# Antibody Fv mutations against a Rhodospirillum rubrum CheY protein

The target was the response regulator receiver domain protein (CheY) of Rhodospirillum rubrum.

Target sequence: MTDTVNDQQSDLVLIVGENPITREVLSRWLSADGWMVIATDSGPKALTQAAERRPGVMLVDLDQPEAEGDETFARLRQIPAYAPRLLALLSHAPPARRQALRQVGVLGVFVKPIDLKSVSAFLGAPDGQESCR

Starting Fv, numbered sequentially along each chain: VH: EVQLVESGGGLVQPGGSLRLSCAASGFDVDLYNVHWVRKAPGKGLEWVARISLYEDTIRYADSVKGRFTISADTSKNTAYLQMNSLRAEDTAVYYCSRSSRRYTLTLDYWGQGTLVTVSS VL: DIQMTQSPSSLSASVGDRVTITCRASQDISSKLAWYQEKPGKAPKLLIYSASKLQSGVPSRFSGSRSGTDFTLTISSLQPEDFATYYCQQAYSYPGTFGQGTKVEIK

The two are predicted to dock like this:
Amino acid sequence: MTDTVNDQQSDLVLIVGENPITREVLSRWLSADGWMVIATDSGPKALTQAAERRPGVMLVDLDQPEAEGDETFARLRQIPAYAPRLLALLSHAPPARRQALRQVGVLGVFVKPIDLKSVSAFLGAPDGQESCR
Amino acid sequence: EVQLVESGGGLVQPGGSLRLSCAASGFDVDLYNVHWVRKAPGKGLEWVARISLYEDTIRYADSVKGRFTISADTSKNTAYLQMNSLRAEDTAVYYCSRSSRRYTLTLDYWGQGTLVTVSS
Amino acid sequence: DIQMTQSPSSLSASVGDRVTITCRASQDISSKLAWYQEKPGKAPKLLIYSASKLQSGVPSRFSGSRSGTDFTLTISSLQPEDFATYYCQQAYSYPGTFGQGTKVEIK
């Protein structure tokens, strides 16, 4: 991971997960927060989008047995000069799972059912914009 | 597809009233801010009012305070502008628009507008 | 209220020209400035937000920049569809005030 990633789209979020309701709810919520949002239903499609669009944030649902969260995160590191903020969604996140995710660079872990306001608070504004007074 | 469609404009005498509607589709009015902006003949754009159902707050331009009331009906996904005590200087095309919760004054989508004419 | 002073009020240009429009805020507004395009009979369209960020679907020939309280909209190579009136708007505080507009006309 480099200290500077100049060509990332800092206001773009990629949502990865098989559940279409989860994708739609997160997309509607984050769009209303001011994020640009794209979503996909598979790890391989997510890696293609990450390489092409270079989203500043990736939000990955790890509950699927085939999601291979660690493999997806490992392959993301193979993309040149790319260091997105990685967030994970899980139904269960015991301490050992949280530690393993932290070791692979996941910055935030959110347990379902998702508290949408907590996701927004963790992410902050897309470009650091201050709210209007 | 995000769309806003204004309606309710028309000809009214000074001192009269009109209610404008802004029917929204492709987004939920309770998650965004909805604004009214007007353009008087031969003049530029003037911000008029904003409602935020998420924050439960309303703001008005000084030129319309006490005369105009902005509201929304989430079951119809529609915002309204009640205009009372209309004056000739209120003559304008009225646009509705929206903003996100974080870019509260950046108006990313606009309707086509509805004309209000206040004339004797 | 924050005043937005836009210049020039109008300009004439040819297709292919580089066009620059400026807007000055009466106080610091950070980067909280938007640019809109208005064509006759059409709704205004957001081009640039946060002084320099391109709205989705807007051609890359449009760009914005900031120097202190001075903001600039640039069209790198004017196209026939770019003849319109352009407005800046501060997005810093209520009321969200607009500049008076710049009409870009065919030469």

All structures and outcomes here are computed predictions, and none was measured experimentally.

## Trial 1: heavy Tyr103 to Thr

Heavy Tyr103, in CDR-H3, lay against target Gly34, Pro126, Asp127 and Gln129 and hydrogen-bonded to Asp127. With Thr in its place, predicted binding was essentially unchanged, and the starting design remained the baseline. Thr touched only target Gln129, suggesting that the ring's wider contacts contributed little overall.

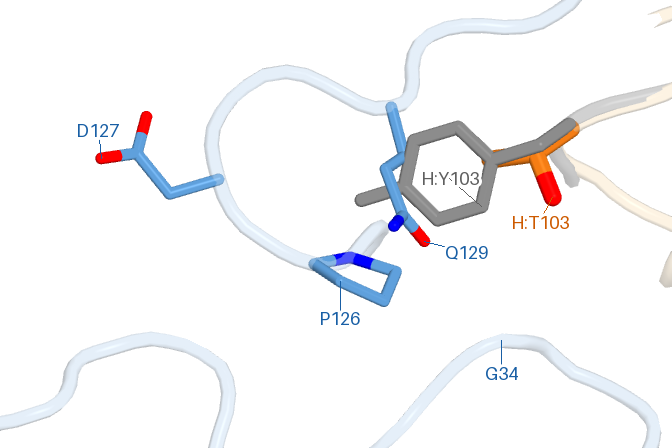
Heavy Tyr103 to Thr near target Gly34, Pro126, Asp127 and Gln129, with the old side chain gray, the new one orange and target residues blue. Dashes in these pictures mark polar contacts in a single prediction; the description keeps to bonds found in a majority of the models.

## Trial 2: heavy Leu31 to Val and Arg101 to His

Heavy Leu31 (CDR-H1) rested on target Trp29. Heavy Arg101 (CDR-H3) contacted target Trp29, Ala32 and Asp33, hydrogen-bonding to the backbone of the first two and forming a salt bridge with the third. The double mutant was a poorer predicted binder and was dropped. It could not be placed reliably on the target. The shorter, mostly neutral His probably could not sustain the salt bridge, although Val may also have contributed.

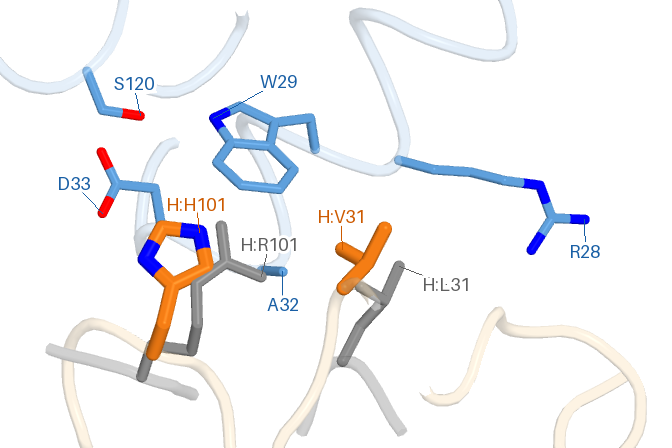
Heavy Arg101 to His and Leu31 to Val near target Arg28, Trp29, Ala32 and Asp33.

## Trial 3: heavy Leu31 to His and Tyr103 to Asn

These mutations replaced heavy Leu31, on target Trp29, and heavy Tyr103, on target Gly34, Pro126, Asp127 and Gln129. The variant underperformed in silico and was discarded. Its binding mode was uncertain. Since position 103 had tolerated Thr, suspicion fell on the polar His at a nonpolar contact, but neither mutation was tested alone.

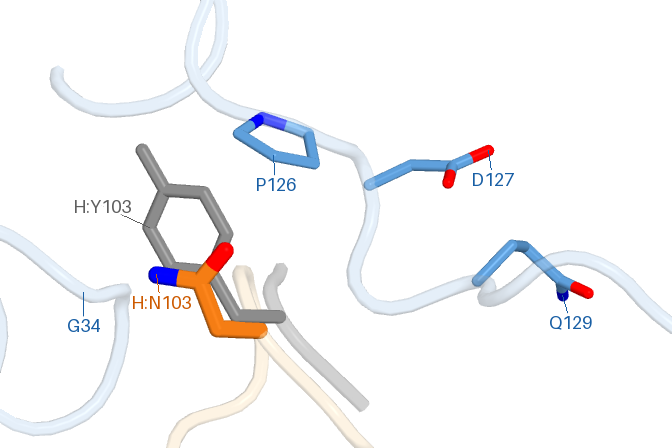
Heavy Tyr103 to Asn near target Gly34, Pro126, Asp127 and Gln129.

## Trial 4: heavy Tyr32 to Leu and Arg101 to Lys

Heavy Tyr32 (CDR-H1) covered target Ala32, while heavy Arg101 engaged target Trp29, Ala32 and Asp33. The variant was predicted to bind more weakly, so the baseline stood. No dependable complex emerged. Lys kept the charge but lacked the flat guanidinium group, which can make several hydrogen bonds at once; this may have mattered, as may the loss of the Tyr ring.

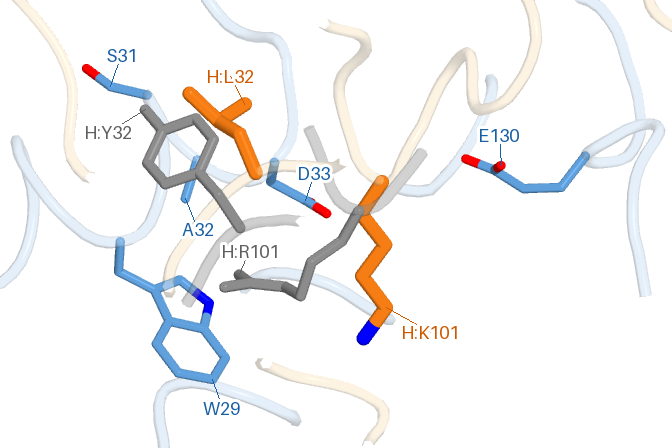
Heavy Arg101 to Lys and Tyr32 to Leu near target Trp29, Ala32 and Asp33.

## Trial 5: heavy Tyr32 to Ile and light Ser93 to Thr

Heavy Tyr32 sat against target Ala32, and light Ser93 (CDR-L3) grazed target Cys132. Predicted binding was reduced, and both mutations were dropped. Either β-branched side chain might have strained its loop, but without a trustworthy model of the complex the cause remained unclear.

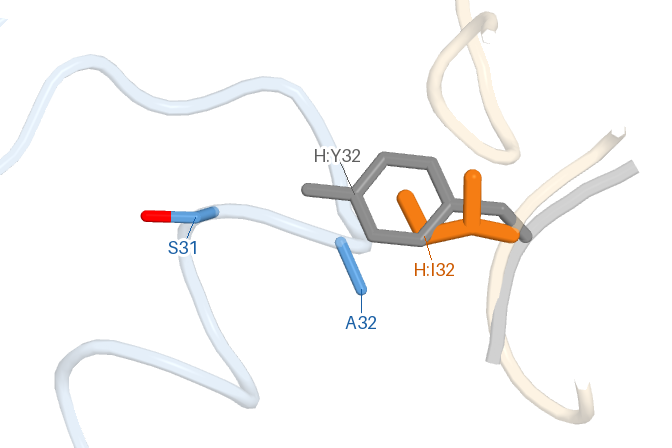
Heavy Tyr32 to Ile near target Ser31 and Ala32.

## Trial 6: light Tyr92 to Ser and Ser93 to Glu

In CDR-L3, light Tyr92 brushed target Cys132 and Arg133, and light Ser93 brushed Cys132. The pair of mutations gave a better predicted binder, which became the baseline. Neither new residue touched the target consistently, and light Lys32 stopped packing against target Glu130, so the contacts did not explain the gain.

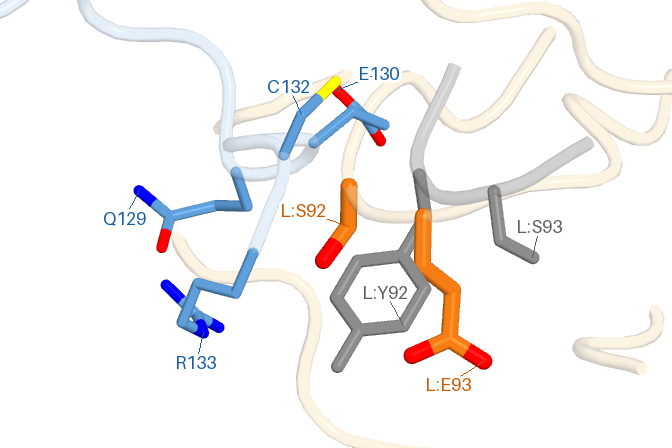
Light Tyr92 to Ser and Ser93 to Glu near target Glu130, Cys132 and Arg133.

## Trial 7: heavy Ser52 to Asp, Ser100 to Thr, Arg102 to Asn and Leu105 to Met

In this baseline, heavy Ser52 (CDR-H2) and Leu105 (CDR-H3) made no persistent target contact. Within CDR-H3, Ser100 skimmed target Ser31 to Gly34, and Arg102 lay against target Asp33 and Pro126. The variant was predicted to bind more tightly, and all four mutations were carried forward.

Heavy Thr100 packed against target Ala32 and Gly34, plausibly through its added methyl group. Heavy Asn102 hydrogen-bonded to the target Asp33 backbone and touched Ala125 and Pro126. Heavy Asp52 only grazed target Arg133, and Met105 remained disengaged. Hydrogen bonds also appeared from heavy Tyr54 to target Lys117, and from heavy Arg59 and Thr104 to the target's C-terminal backbone. No single mutation could be credited.

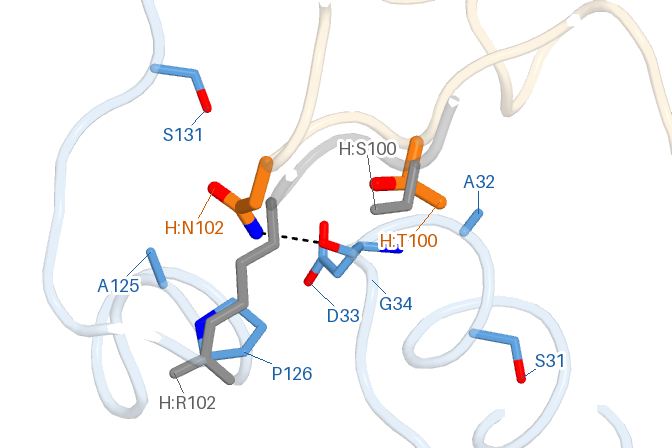
Heavy Arg102 to Asn and Ser100 to Thr near target Ala32, Asp33, Gly34, Ala125 and Pro126.

## Trial 8: heavy Asn102 to Arg

This reversion replaced the Asn that contacted target Asp33, Ala125 and Pro126. The variant performed comparably in silico, and Asn was retained. Arg formed a salt bridge with target Asp33 and hydrogen bonds to the Ser120 and Gly124 backbone, while neighboring CDR-H3 residues traded contacts. The gain in trial 7 therefore probably came from the other mutations.

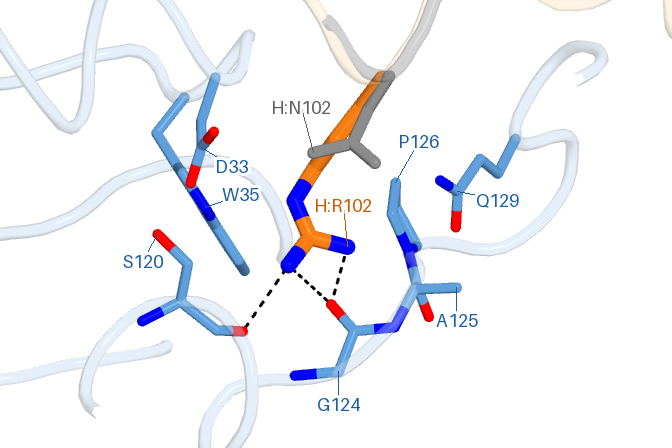
Heavy Asn102 to Arg near target Asp33, Ser120, Gly124 and Pro126.

## Trial 9: heavy Leu31 to Met, Tyr54 to Ile, Tyr103 to Ser and Thr104 to Ile

Heavy Leu31 and Tyr54 (CDR-H2) both touched target Trp29, with Tyr54 also bonding to Lys117. Heavy Tyr103 contacted target Gly34, Pro126 and Asp127, while heavy Thr104 touched target Ser131 and hydrogen-bonded to the Cys132 backbone. The variant was expected to be a weaker binder and was set aside.

Heavy Met31 spread across target Arg28, Trp29 and Ala32, but heavy Ile54 lost contact. Heavy Ser103 reached only target Gln129, and heavy Ile104, lacking a hydroxyl, kept only the Ser131 contact. Light Tyr94 also left target Cys132 and Arg133. These losses together may have outweighed the additions.

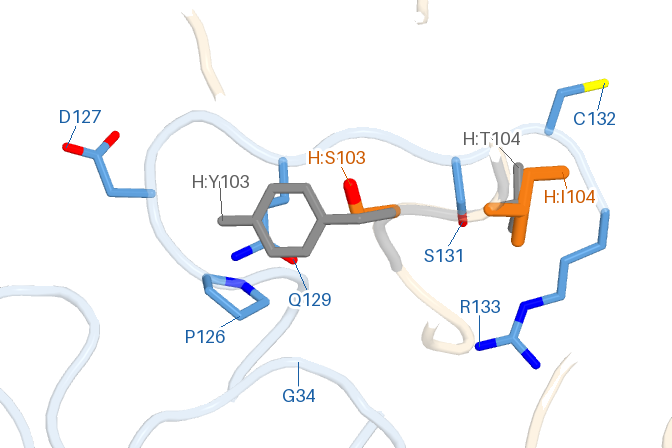
Heavy Tyr103 to Ser and Thr104 to Ile near target Pro126, Asp127, Gln129, Ser131 and Cys132.

## Trial 10: light Ser92 to Tyr

Light Ser92, in marginal contact with target Cys132, was returned to Tyr. Predicted binding was about the same, and Ser stayed. Tyr made the same glancing contact, which suggested a permissive position and hinted that light Glu93 had mattered more in trial 6.

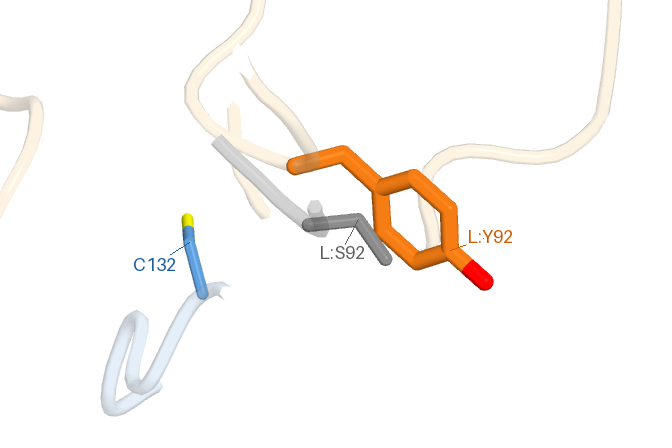
Light Ser92 to Tyr near target Cys132.

## Trial 11: heavy Asn102 to Asp and light Tyr94 to Trp

Heavy Asn102 bonded to the target Asp33 backbone, and light Tyr94 (CDR-L3) lay against target Cys132 and Arg133. The variant was a far poorer predicted binder and was rejected. No reliable binding mode was found. Position 102 had accepted neutral Asn and positive Arg, so repulsion between the new Asp and target Asp33 was plausible, though the bulkier Trp could also have interfered.

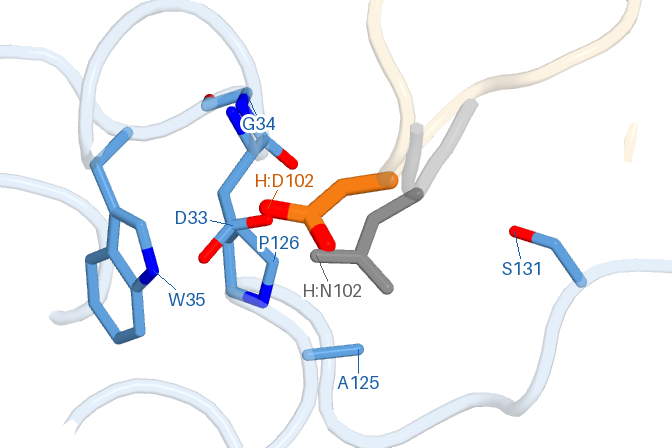
Heavy Asn102 to Asp, laid onto the baseline's pose, near target Asp33, Gly34, Ala125 and Pro126.

## Trial 12: heavy Tyr103 to Arg

Heavy Tyr103 rested against target Gly34, Pro126 and Asp127. Arg improved predicted binding and entered the baseline. It formed a salt bridge with target Asp11, hydrogen-bonded to the Gly34 and Asp127 backbone, and touched Gly128 and Glu130. Heavy Asn102 gained bonds to target Gln129 and Glu130, although heavy Tyr54 lost its bond to target Lys117. A long, positive hydrogen-bond donor appeared to suit this acidic region, where the short Thr had offered no advantage.

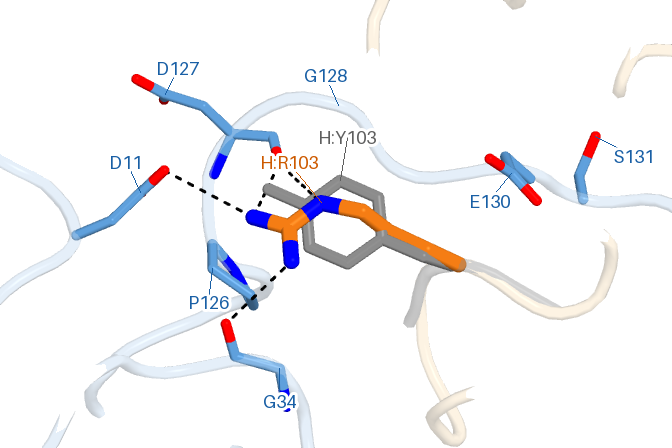
Heavy Tyr103 to Arg near target Asp11, Gly34, Asp127, Gly128 and Glu130.

## Trial 13: heavy Tyr54 to Glu and light Ser50 to Leu

Heavy Tyr54 contacted target Trp29 and Lys117, and light Ser50 (CDR-L2) skimmed target Asp127 and Gly128. This combination underperformed the baseline in silico and was dropped. Heavy Glu54 still touched target Trp29 and paired with Lys117, while light Leu50 pressed against target Asp127 and Gln129. However, heavy Arg103 lost its salt bridge and heavy Asn102 its bond to target Gln129. Losing the aromatic ring, or placing Leu against a polar loop, may have cost more than the new contacts supplied.

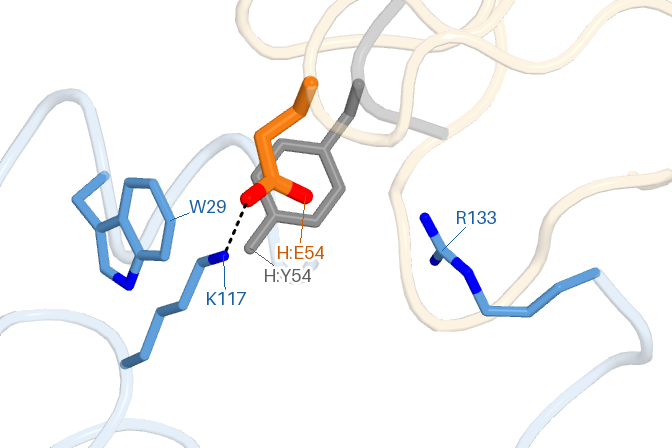
Heavy Tyr54 to Glu near target Trp29 and Lys117.

## Trial 14: heavy Arg50 to Met

Heavy Arg50 (CDR-H2) only grazed target Arg133. The Met variant was predicted to bind more weakly, and Arg was kept. Met made no lasting target contact, and hydrogen bonds from heavy Asn102 to target Gln129 and from heavy Thr104 to target Glu130 disappeared. Arg50 may thus have helped indirectly, by positioning CDR-H3.

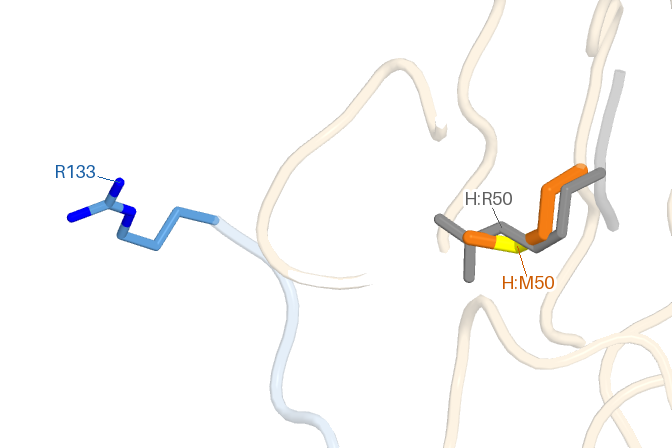
Heavy Arg50 to Met near target Arg133.

## Trial 15: heavy Tyr32 to Leu and light Lys32 to Thr

Heavy Tyr32 covered target Ala32 and hydrogen-bonded to its backbone, while light Lys32 (CDR-L1) touched target Glu130. The variant was expected to be a stronger binder and became the baseline.

Heavy Leu32 preserved the packing on target Ala32, and light Thr32 merely brushed target Gln129 and Glu130. Heavy Thr100, Arg101 and Arg103 gained contacts with target Ala32, Arg133 and Gly34, respectively, although Arg103 lost its Asp11 salt bridge. The smaller side chains may have let CDR-H3 settle more closely. Leu32 being tolerated here also pointed to Lys101 as the liability in trial 4, albeit in a different background.

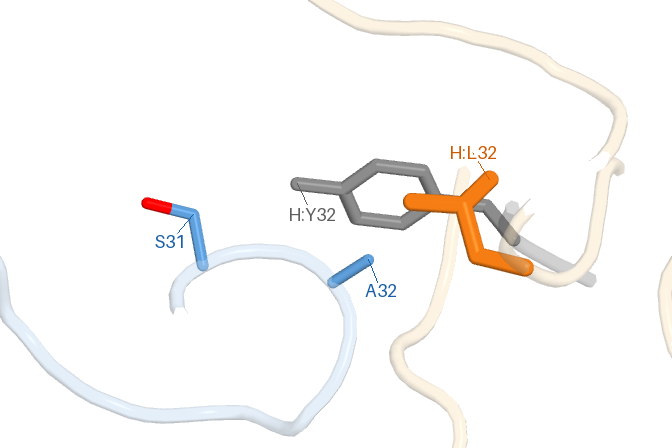
Heavy Tyr32 to Leu near target Ser31 and Ala32.

## Final design and target preferences

The best design was that of trial 15, a far better predicted binder than the start, with a confidently modelled interface. It carried heavy Leu32, Asp52, Thr100, Asn102, Arg103 and Met105, together with light Thr32, Ser92 and Glu93.

Final Fv: VH: EVQLVESGGGLVQPGGSLRLSCAASGFDVDLLNVHWVRKAPGKGLEWVARIDLYEDTIRYADSVKGRFTISADTSKNTAYLQMNSLRAEDTAVYYCSRSTRNRTMTLDYWGQGTLVTVSS VL: DIQMTQSPSSLSASVGDRVTITCRASQDISSTLAWYQEKPGKAPKLLIYSASKLQSGVPSRFSGSRSGTDFTLTISSLQPEDFATYYCQQASEYPGTFGQGTKVEIK

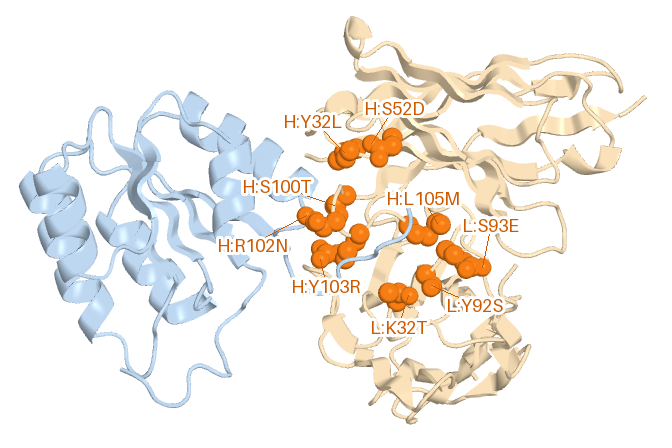
The final complex, with the target pale blue, the binder pale orange and side chains that differ from the start as orange spheres.

On the target helix spanning Arg28 to Asp33, the predictions favored nonpolar packing flanked by complementary charges. Heavy Leu31, Leu32, Tyr54 and Thr100 covered target Trp29 and Ala32, while heavy Asp28 paired with target Arg28 and heavy Arg101 with target Asp33.

Along the target's C-terminal loop, they favored hydrogen-bonding partners, largely for its backbone, supplied by heavy Arg59 and CDR-H3 residues 101 to 106. Heavy position 102 accepted Asn or Arg, and Arg at 103 gave the clearest single-mutation gain, although its Asp11 salt bridge appeared dispensable. Light Tyr49, Lys53 and Tyr94 engaged target Asp11, Asp127 and Cys132–Arg133, respectively.

The predictions disfavored replacing heavy Arg50 with Met, despite its marginal contact. They also argued against Asp at heavy 102, Trp at light 94 and replacement of heavy Leu31, Tyr54 or Arg101, though these were tested only in combinations. Added salt bridges alone did not reliably improve predicted binding.